# Fitting a nanobody to an acidic and aromatic surface

A surface that mixes carboxylates with aromatic rings poses a chemical problem: a binder must cover the rings without stranding the charges away from water. The target here, a bacterial polymerase beta nucleotidyltransferase domain-containing protein, presents such a surface to a nanobody.

Target sequence: MGINSVYDGGKEENYNMNIMPVSELIDKVEEICKANGVKRLDLFGSFATGTATDTSDIDFVVYGCEDILELEEALEEIPTLRKIDIFDYENIHNEFLLEDIKKYGKQIY

Starting nanobody: EVQLVESGGGLVQAGESLRLSCAASGSIGRIYLMGWYRQPPGKQREGVAAIFSEGHTMYAESVKGRFAISKANAKNTVYLQMNSLRPEDTAVYYCKVVLPRSEYWGQGTQVTVSS

Co-folded model of the target and the binder:
Amino acid sequence: MGINSVYDGGKEENYNMNIMPVSELIDKVEEICKANGVKRLDLFGSFATGTATDTSDIDFVVYGCEDILELEEALEEIPTLRKIDIFDYENIHNEFLLEDIKKYGKQIY
Amino acid sequence: EVQLVESGGGLVQAGESLRLSCAASGSIGRIYLMGWYRQPPGKQREGVAAIFSEGHTMYAESVKGRFAISKANAKNTVYLQMNSLRPEDTAVYYCKVVLPRSEYWGQGTQVTVSS
Repeated sequence: MGINSVYDGGKEENYNMNIMPVSELIDKVEEICKANGVKRLDLFGSFATGTATDTSDIDFVVYGCEDILELEEALEEIPTLRKIDIFDYENIHNEFLLEDIKKYGKQIY
Repeated sequence: EVQLVESGGGLVQAGESLRLSCAASGSIGRIYLMGWYRQPPGKQREGVAAIFSEGHTMYAESVKGRFAISKANAKNTVYLQMNSLRPEDTAVYYCKVVLPRSEYWGQGTQVTVSS
């Protein structure tokens, strides 16, 4: 199923998963994270540093997530083709990644 | 599964240069960062340099201005150019790749800098 242009005089019923506004995507991720008991959510990576493109994956750090696989399954329900990468803060031990999160991460809640 | 192969280590005199390479192969998902770490004799492993997928870099203070990290995305390969080497740079150097929920280490390459 391909992506089509929006018609001025008609409707495209095929939902375009790559056109979802990033702000809407972030809102949906936030809603799902809260529903799954995630205590804090940060945006990081290219969307936090301002280097993202139309095809960039979107990266989040989740804090206090007890079941990362269950969270990922819930996030797969979001109707987007953009890949959502979730980093589980309590399981990050790499000092460069931790510094990157601290320096460039943007707390959503 | 990801495998990492380091190369370029060896014995050099203080003030000389070496270039390390690390090639990642296998079923590679999205790599978030690639990095170099080192374990000096009798000490804990420490971070040396990292390069992130979008290209920004980080360095340990002890190597800033002397070492440069770079990558070749088409080859999933990271490089460490080590200039002005000092005896305290003597260590086993390890390549690491970090993905969102996994990380992989190379087996290491010895760098020895004689005074």

All structures and binding effects described here come from computation, not experiment. Residues are numbered sequentially along each chain, not by an antibody scheme.

Initially, binder Arg30 forms salt bridges with target Asp57, Asp59 and Asp85, and binder Arg101 pairs with target Glu72. Binder Tyr32 and Pro100 lie against target Phe87, while CDR2 meets the helix carrying target Phe96 and Asp100. Each design is made from the running best and compared with it; mutations carry forward only when they produce a new running best.

## CDR2 and the target helix

The design Phe52Leu + Glu54Thr + His56Arg is predicted to bind more weakly. Binder Arg56 replaces a hydrogen bond to target Asp100 with a salt bridge and reaches target Tyr104, while Thr54 settles against target Gly45 and Ser46. However, binder Leu52 loses the ring's contact with target Phe96, which may outweigh these gains.

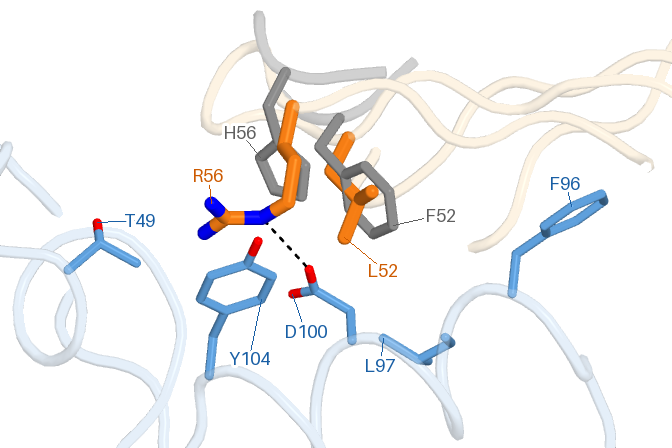
His56Arg and Phe52Leu near target Phe96, Asp100 and Tyr104, with old side chains in gray, new ones in orange and target residues in blue. The close-ups each come from a single predicted structure, whose polar contacts are dashed; the text counts only contacts that most of the models share.

Met58Ala alone is also predicted to weaken binding. The binder's methionine spans target Phe96, Glu99 and Asp100, whereas alanine reaches only Phe96. Binder Tyr32 also loses its hydrogen bond to target Asp100, suggesting that the longer side chain steadies the interface beyond its own contacts.

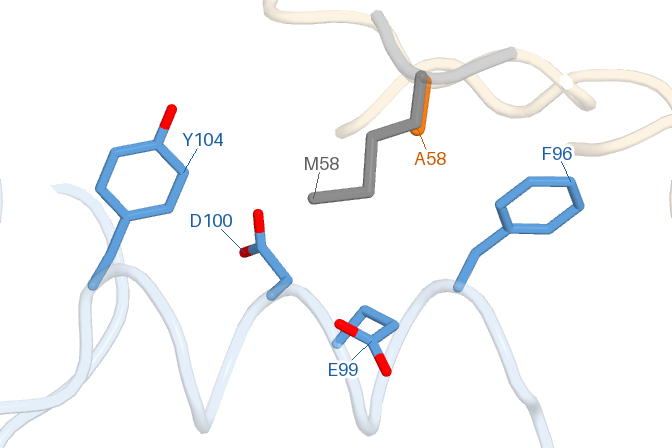
Met58Ala beside target Phe96, Glu99, Asp100 and Tyr104.

## CDR1 and the surface around target Phe87

Tyr32Glu + Phe52Ile + Leu99Thr + Arg101Tyr is predicted to bind far more weakly. No reliable binding arrangement emerges, so new contacts cannot be read. The design removes the binder's rings at 32 and 52 and its charged partner for target Glu72, and it adds a carboxylate facing an acidic site. Any of these could contribute.

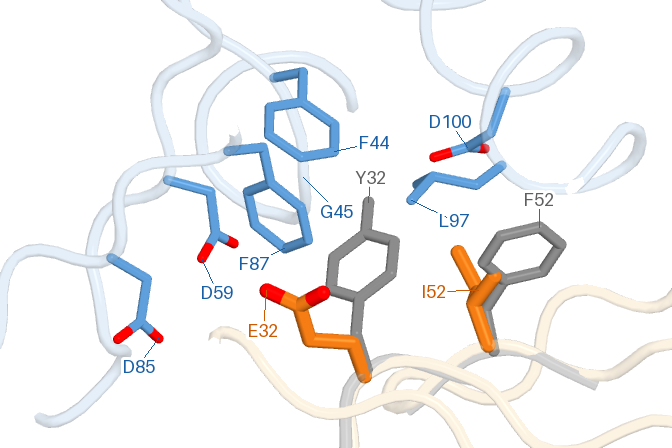
Tyr32Glu and Phe52Ile, laid onto the earlier design's pose, near target Phe44, Asp85, Phe87 and Asp100.

With Tyr32Met alone, predicted binding is again far weaker. The binder's tyrosine touches target Phe44, Gly45, Phe87 and Leu97 and hydrogen-bonds to Asp100. Methionine keeps only Phe44 and Phe87, and binder Pro100 loses contact with target Asp85. A flexible chain apparently replaces the ring and its hydroxyl poorly in this setting.

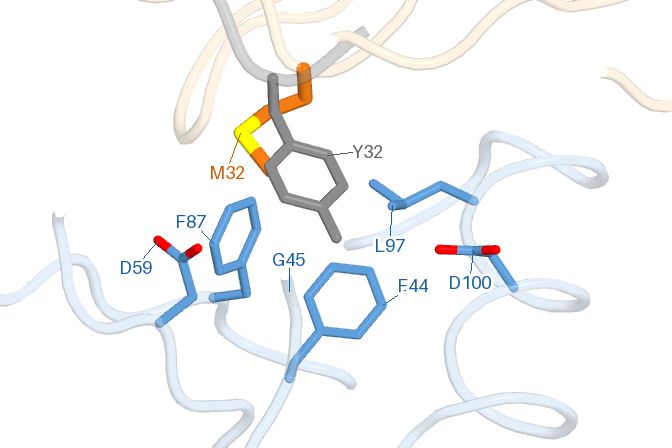
Tyr32Met among target Phe44, Gly45, Phe87, Leu97 and Asp100.

Tyr32Arg + Leu33Met + Met58Trp is likewise predicted to bind far more weakly. The model cannot place it with confidence. The original binder residues pack against target Phe87, Leu97 and Phe96 respectively, so much of the nonpolar interface changes at once, and no single cause stands out.

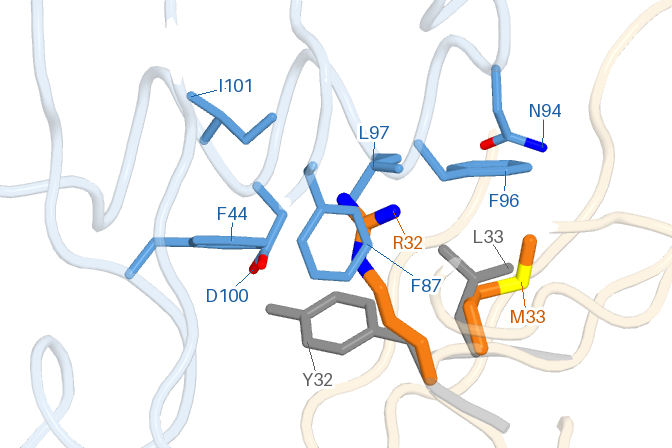
Tyr32Arg and Leu33Met, laid onto the earlier design's pose, near target Phe87, Phe96 and Leu97.

For Tyr32Trp + Leu33Tyr + Leu99Ile, the prediction is much weaker binding. Its placement is also uncertain. Binder Leu99 only grazes target Phe87, so a likelier difficulty is crowding from larger rings at binder positions 32 and 33, which both face target Leu97.

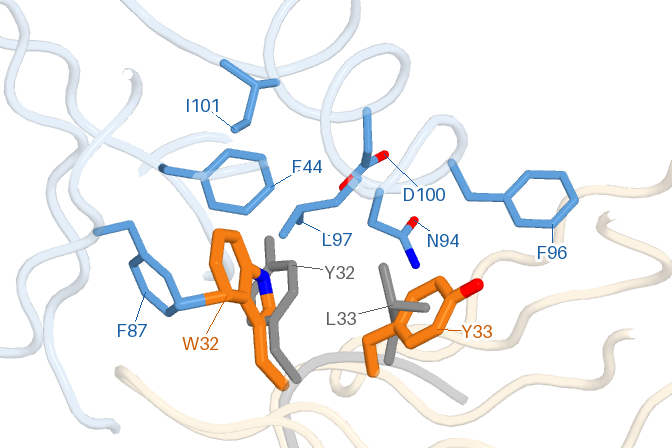
Tyr32Trp and Leu33Tyr near target Phe44, Phe87, Phe96 and Leu97.

Tyr32Phe + Pro100Ser + Glu103Arg is predicted to bind far more weakly too, and yields no dependable pose. Phenylalanine lacks the hydroxyl that binder Tyr32 offers target Asp100, and serine offers less nonpolar surface than binder Pro100 does to target Phe87. Binder Glu103 only brushes target Asn94. The effects cannot be separated.

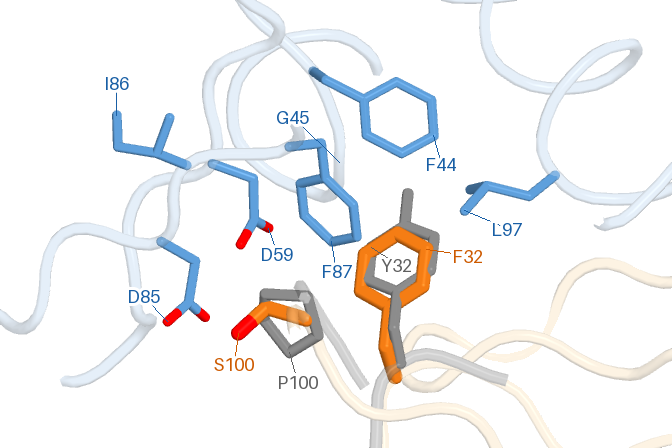
Tyr32Phe and Pro100Ser near target Phe44, Asp85 and Phe87.

Tyr32Phe + Phe52Met + His56Arg + Pro100Leu is predicted to bind more tightly and becomes the running best. Binder Phe32 and Leu100 both pack against target Asp85 and Phe87. Binder Met52 reaches target Phe44, and Arg56 pairs with target Asp100 while resting on Tyr104. Binder Arg101 gains a hydrogen bond to the backbone of target Ile86, although binder Gly47 loses its backbone bond to target Glu95.

Both Tyr32Phe and His56Arg have already appeared in designs with weaker predicted binding. Their value may depend on their neighbors, so the credit belongs to the combination.

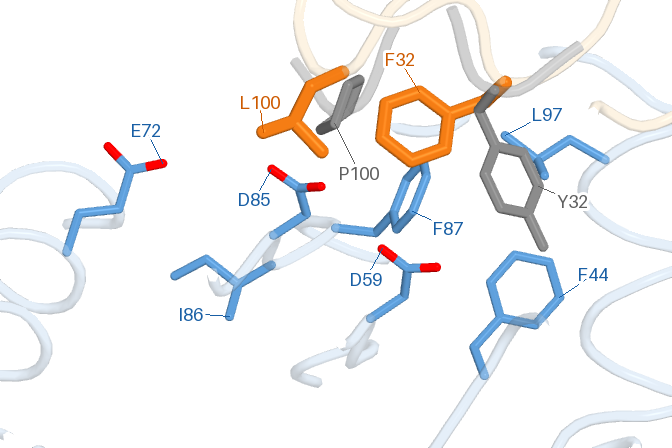
Tyr32Phe and Pro100Leu near target Phe44, Asp85, Ile86 and Phe87.

## Around target Asn94 and Phe96

Lys96Gln alone is predicted to tighten binding, and it joins the running best. The binder's lysine hardly touches target Asn94, but glutamine hydrogen-bonds to it, and binder Leu33 now packs there too. A neutral amide can both donate and accept hydrogen bonds, which plausibly suits it to an asparagine.

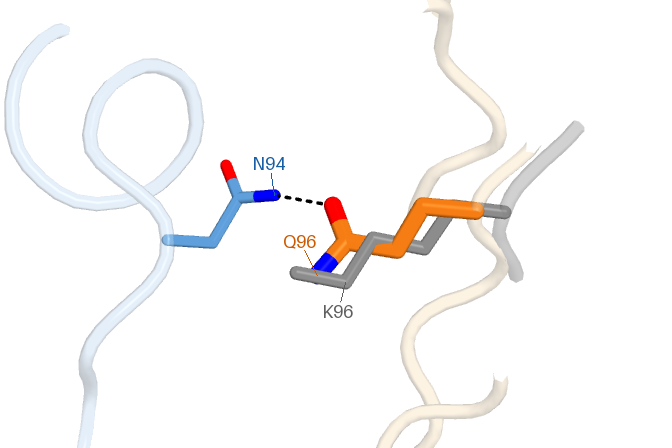
Lys96Gln beside target Asn94.

Arg30Asn + Gln96Tyr + Leu100Phe + Arg101Tyr is predicted to bind far more weakly. No convincing complex is found. The design gives up the binder arginines that pair with the target's aspartate cluster and Glu72, along with the amide facing target Asn94. Lost charge pairing is a reasonable explanation, though the added rings may also fit badly.

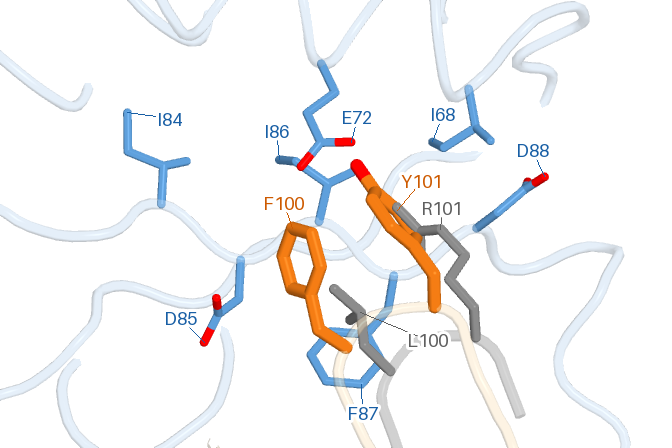
Leu100Phe and Arg101Tyr near target Ile68, Glu72, Asp85 and Phe87.

Predicted binding also drops sharply with Phe32Tyr + Met58Glu + Gln96Lys. Binder Tyr32 gains a hydrogen bond to target Asp85, but Lys96 gives up the one to target Asn94. Binder Glu58 forms a salt bridge with target Lys103 while sitting close to target Asp100, where repulsion may cancel the benefit.

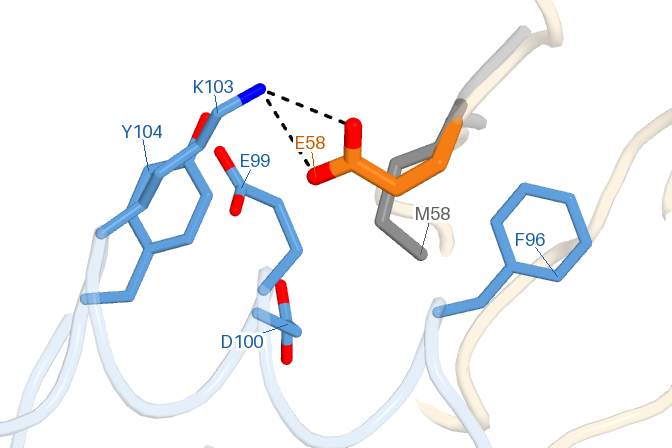
Met58Glu near target Phe96, Glu99, Asp100 and Lys103.

Leu33Ile + Arg56Leu + Tyr59Lys + Glu103Leu is predicted to bind much more weakly. Binder Ile33 keeps target Leu97 but loses Asn94 and Phe96, perhaps because isoleucine branches closer to the backbone. Binder Leu56 still touches target Tyr104 but cannot pair with Asp100. The binder's new Lys59 and Leu103 find no lasting contacts to compensate.

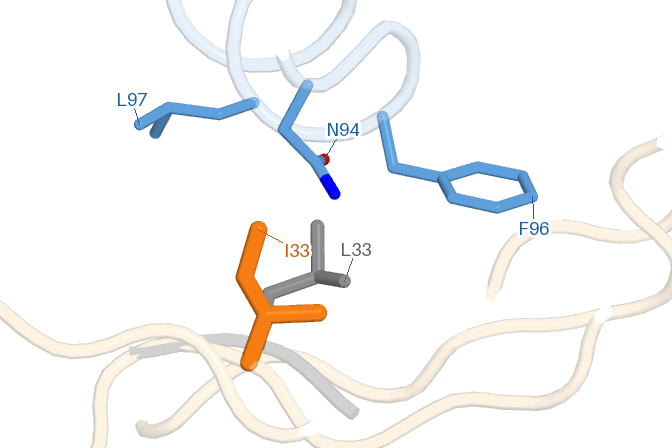
Leu33Ile beside target Asn94, Phe96 and Leu97.

Ala50Tyr on its own is predicted to bind more weakly. The new binder tyrosine hydrogen-bonds to target Asn94 and packs against Phe96. Yet binder Tyr37, in the framework, loses those same interactions, and Leu33 loses target Phe96. The large ring seems to displace its neighbors, whereas alanine leaves them room.

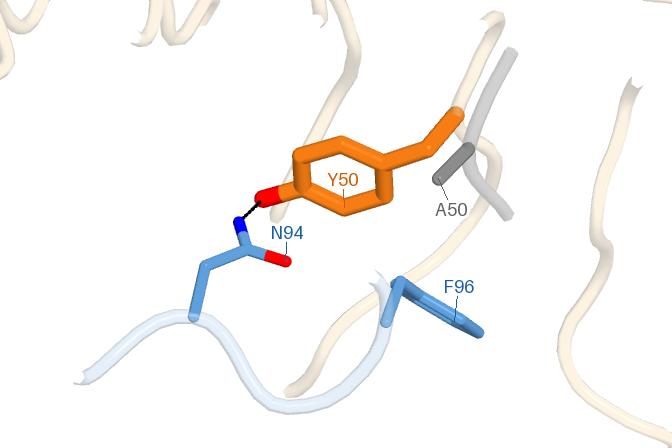
Ala50Tyr beside target Asn94 and Phe96.

## The acidic patches and their borders

Phe32Tyr + Met52Leu + Gln96Lys + Leu100Pro is predicted to bind far more weakly. Binder Tyr32 recovers its hydrogen bond to target Asp100, while Leu52 and Pro100 touch the same target residues as their predecessors. The clearest loss is at target Asn94, which gives up its bond to binder residue 96 and its packing with binder Leu33 and Val98. That may explain only part of so large a decline.

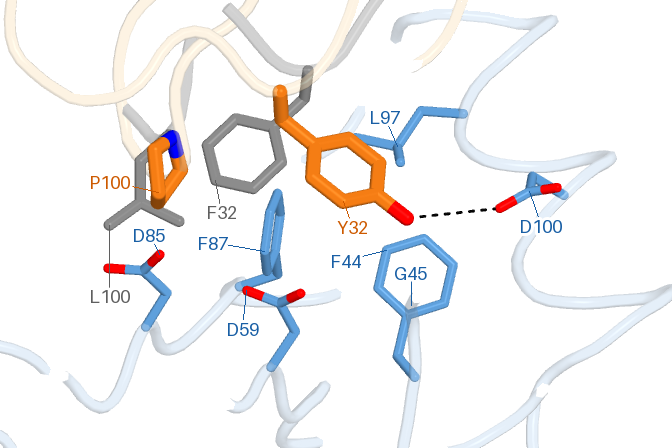
Phe32Tyr and Leu100Pro near target Phe44, Asp85, Phe87 and Asp100.

Weaker binding is predicted for Phe32Lys + Met52Phe + Arg56His + Leu100Pro. Binder Lys32 forms salt bridges with target Asp57, Asp59 and Asp85, but binder Arg30 loses Asp57 and Asp59, so the cations appear to compete for one cluster. Binder His56 also trades the salt bridge to target Asp100 for a hydrogen bond and loses target Tyr104.

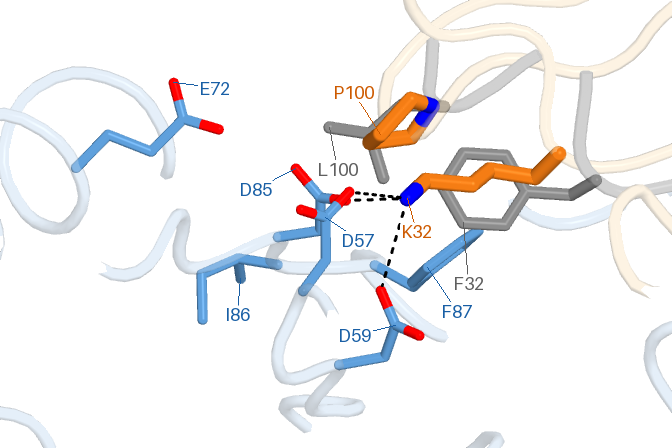
Phe32Lys and Leu100Pro near target Asp57, Asp59, Asp85 and Phe87.

Arg56His + Leu100Ile + Arg101Tyr is predicted to bind far more weakly. Binder His56 and Tyr101 hydrogen-bond to target Asp100 and Glu72 respectively, where arginines formed salt bridges. Binder Ile100 shifts from target Phe87 to Ile86, and binder residue 101 loses its backbone partner at target Ile86. Neutral hydrogen bonds seem poor replacements for charge pairs here, though the altered packing may share responsibility.

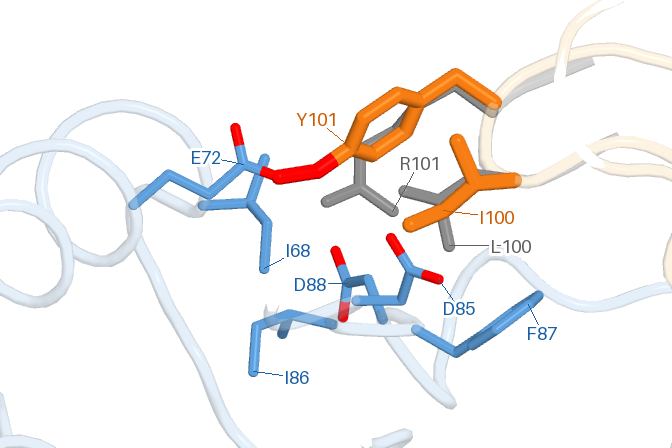
Arg101Tyr and Leu100Ile near target Glu72, Asp85, Ile86 and Phe87.

Ile28Ser + Ser53Asp + Glu54Gly is predicted to bind more tightly and becomes the running best. None of the new binder residues holds a steady contact with the target. Removing binder Glu54 takes a negative charge away from target Asp100, which may relieve repulsion, while the new Asp53 shows no such close approach. The contacts cannot say whether the other mutations help.

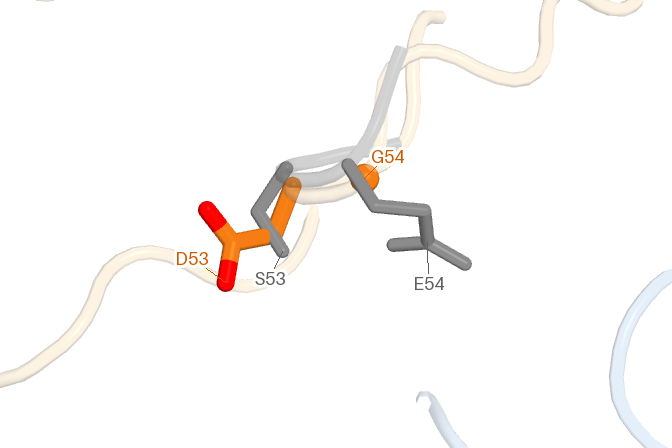
Glu54Gly and Ser53Asp, with no target residue close enough to be drawn.

Met52Leu + Met58Leu + Gln96Lys + Arg101Tyr is predicted to bind much more weakly. Binder Leu52 loses the methionine's contacts with target Phe44 and Leu97, and Leu58 exchanges target Asp100 for Glu99. Binder Lys96 again forfeits the hydrogen bond to target Asn94. Binder Tyr101 hydrogen-bonds to target Glu72 but loses the salt bridge and the contacts with target Ile68 and Ile86. The losses probably accumulate.

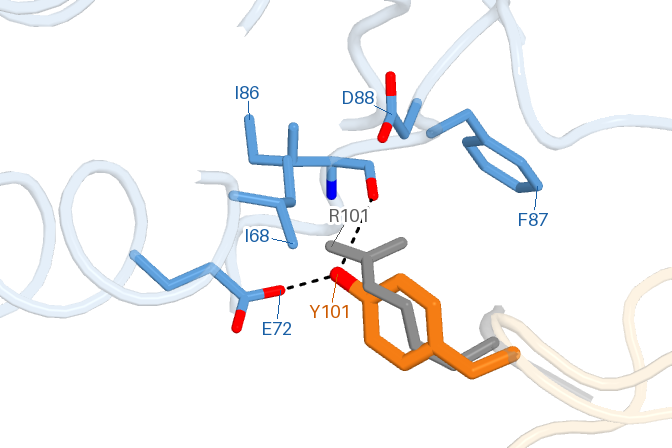
Arg101Tyr near target Ile68, Glu72 and Ile86.

## The whole interface

The best design overall carries Ile28Ser + Tyr32Phe + Phe52Met + Ser53Asp + Glu54Gly + His56Arg + Lys96Gln + Pro100Leu. It is predicted to bind far more tightly than the starting nanobody, and its interface is modelled with confidence.

Final nanobody: EVQLVESGGGLVQAGESLRLSCAASGSSGRIFLMGWYRQPPGKQREGVAAIMDGGRTMYAESVKGRFAISKANAKNTVYLQMNSLRPEDTAVYYCQVVLLRSEYWGQGTQVTVSS

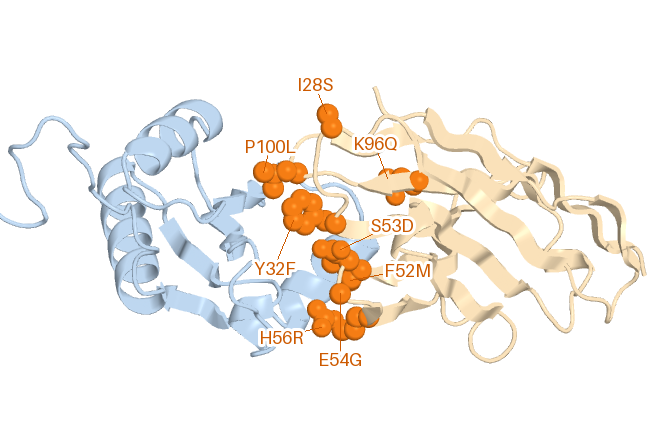
The final complex, with the target in pale blue, the binder in pale orange and the side chains that differ from the start as orange spheres.

The predictions favor a binder that gives each acidic patch its own arginine: Arg30 for target Asp57, Asp59 and Asp85, Arg56 for target Asp100, and Arg101 for target Glu72. These positions are only ever mutated alongside others, so their individual contributions remain inferences.

Between the charges, the predictions favor well-fitted nonpolar side chains. Binder Phe32 and Leu100 cover target Phe87, while binder Leu33, Met52 and Met58 follow the target's Phe96 to Asp100 stretch. Target Asn94 is best served by a neutral amide at binder position 96, together with binder Tyr37 and a small residue at binder position 50.

The changes to avoid, on this computed evidence, are shortening binder residue 58, enlarging residue 50 to a ring, placing carboxylates near target Asp100, adding a cation that competes with binder Arg30, and exchanging the arginines for neutral residues. A new contact is of doubtful value when a neighbor must give one up.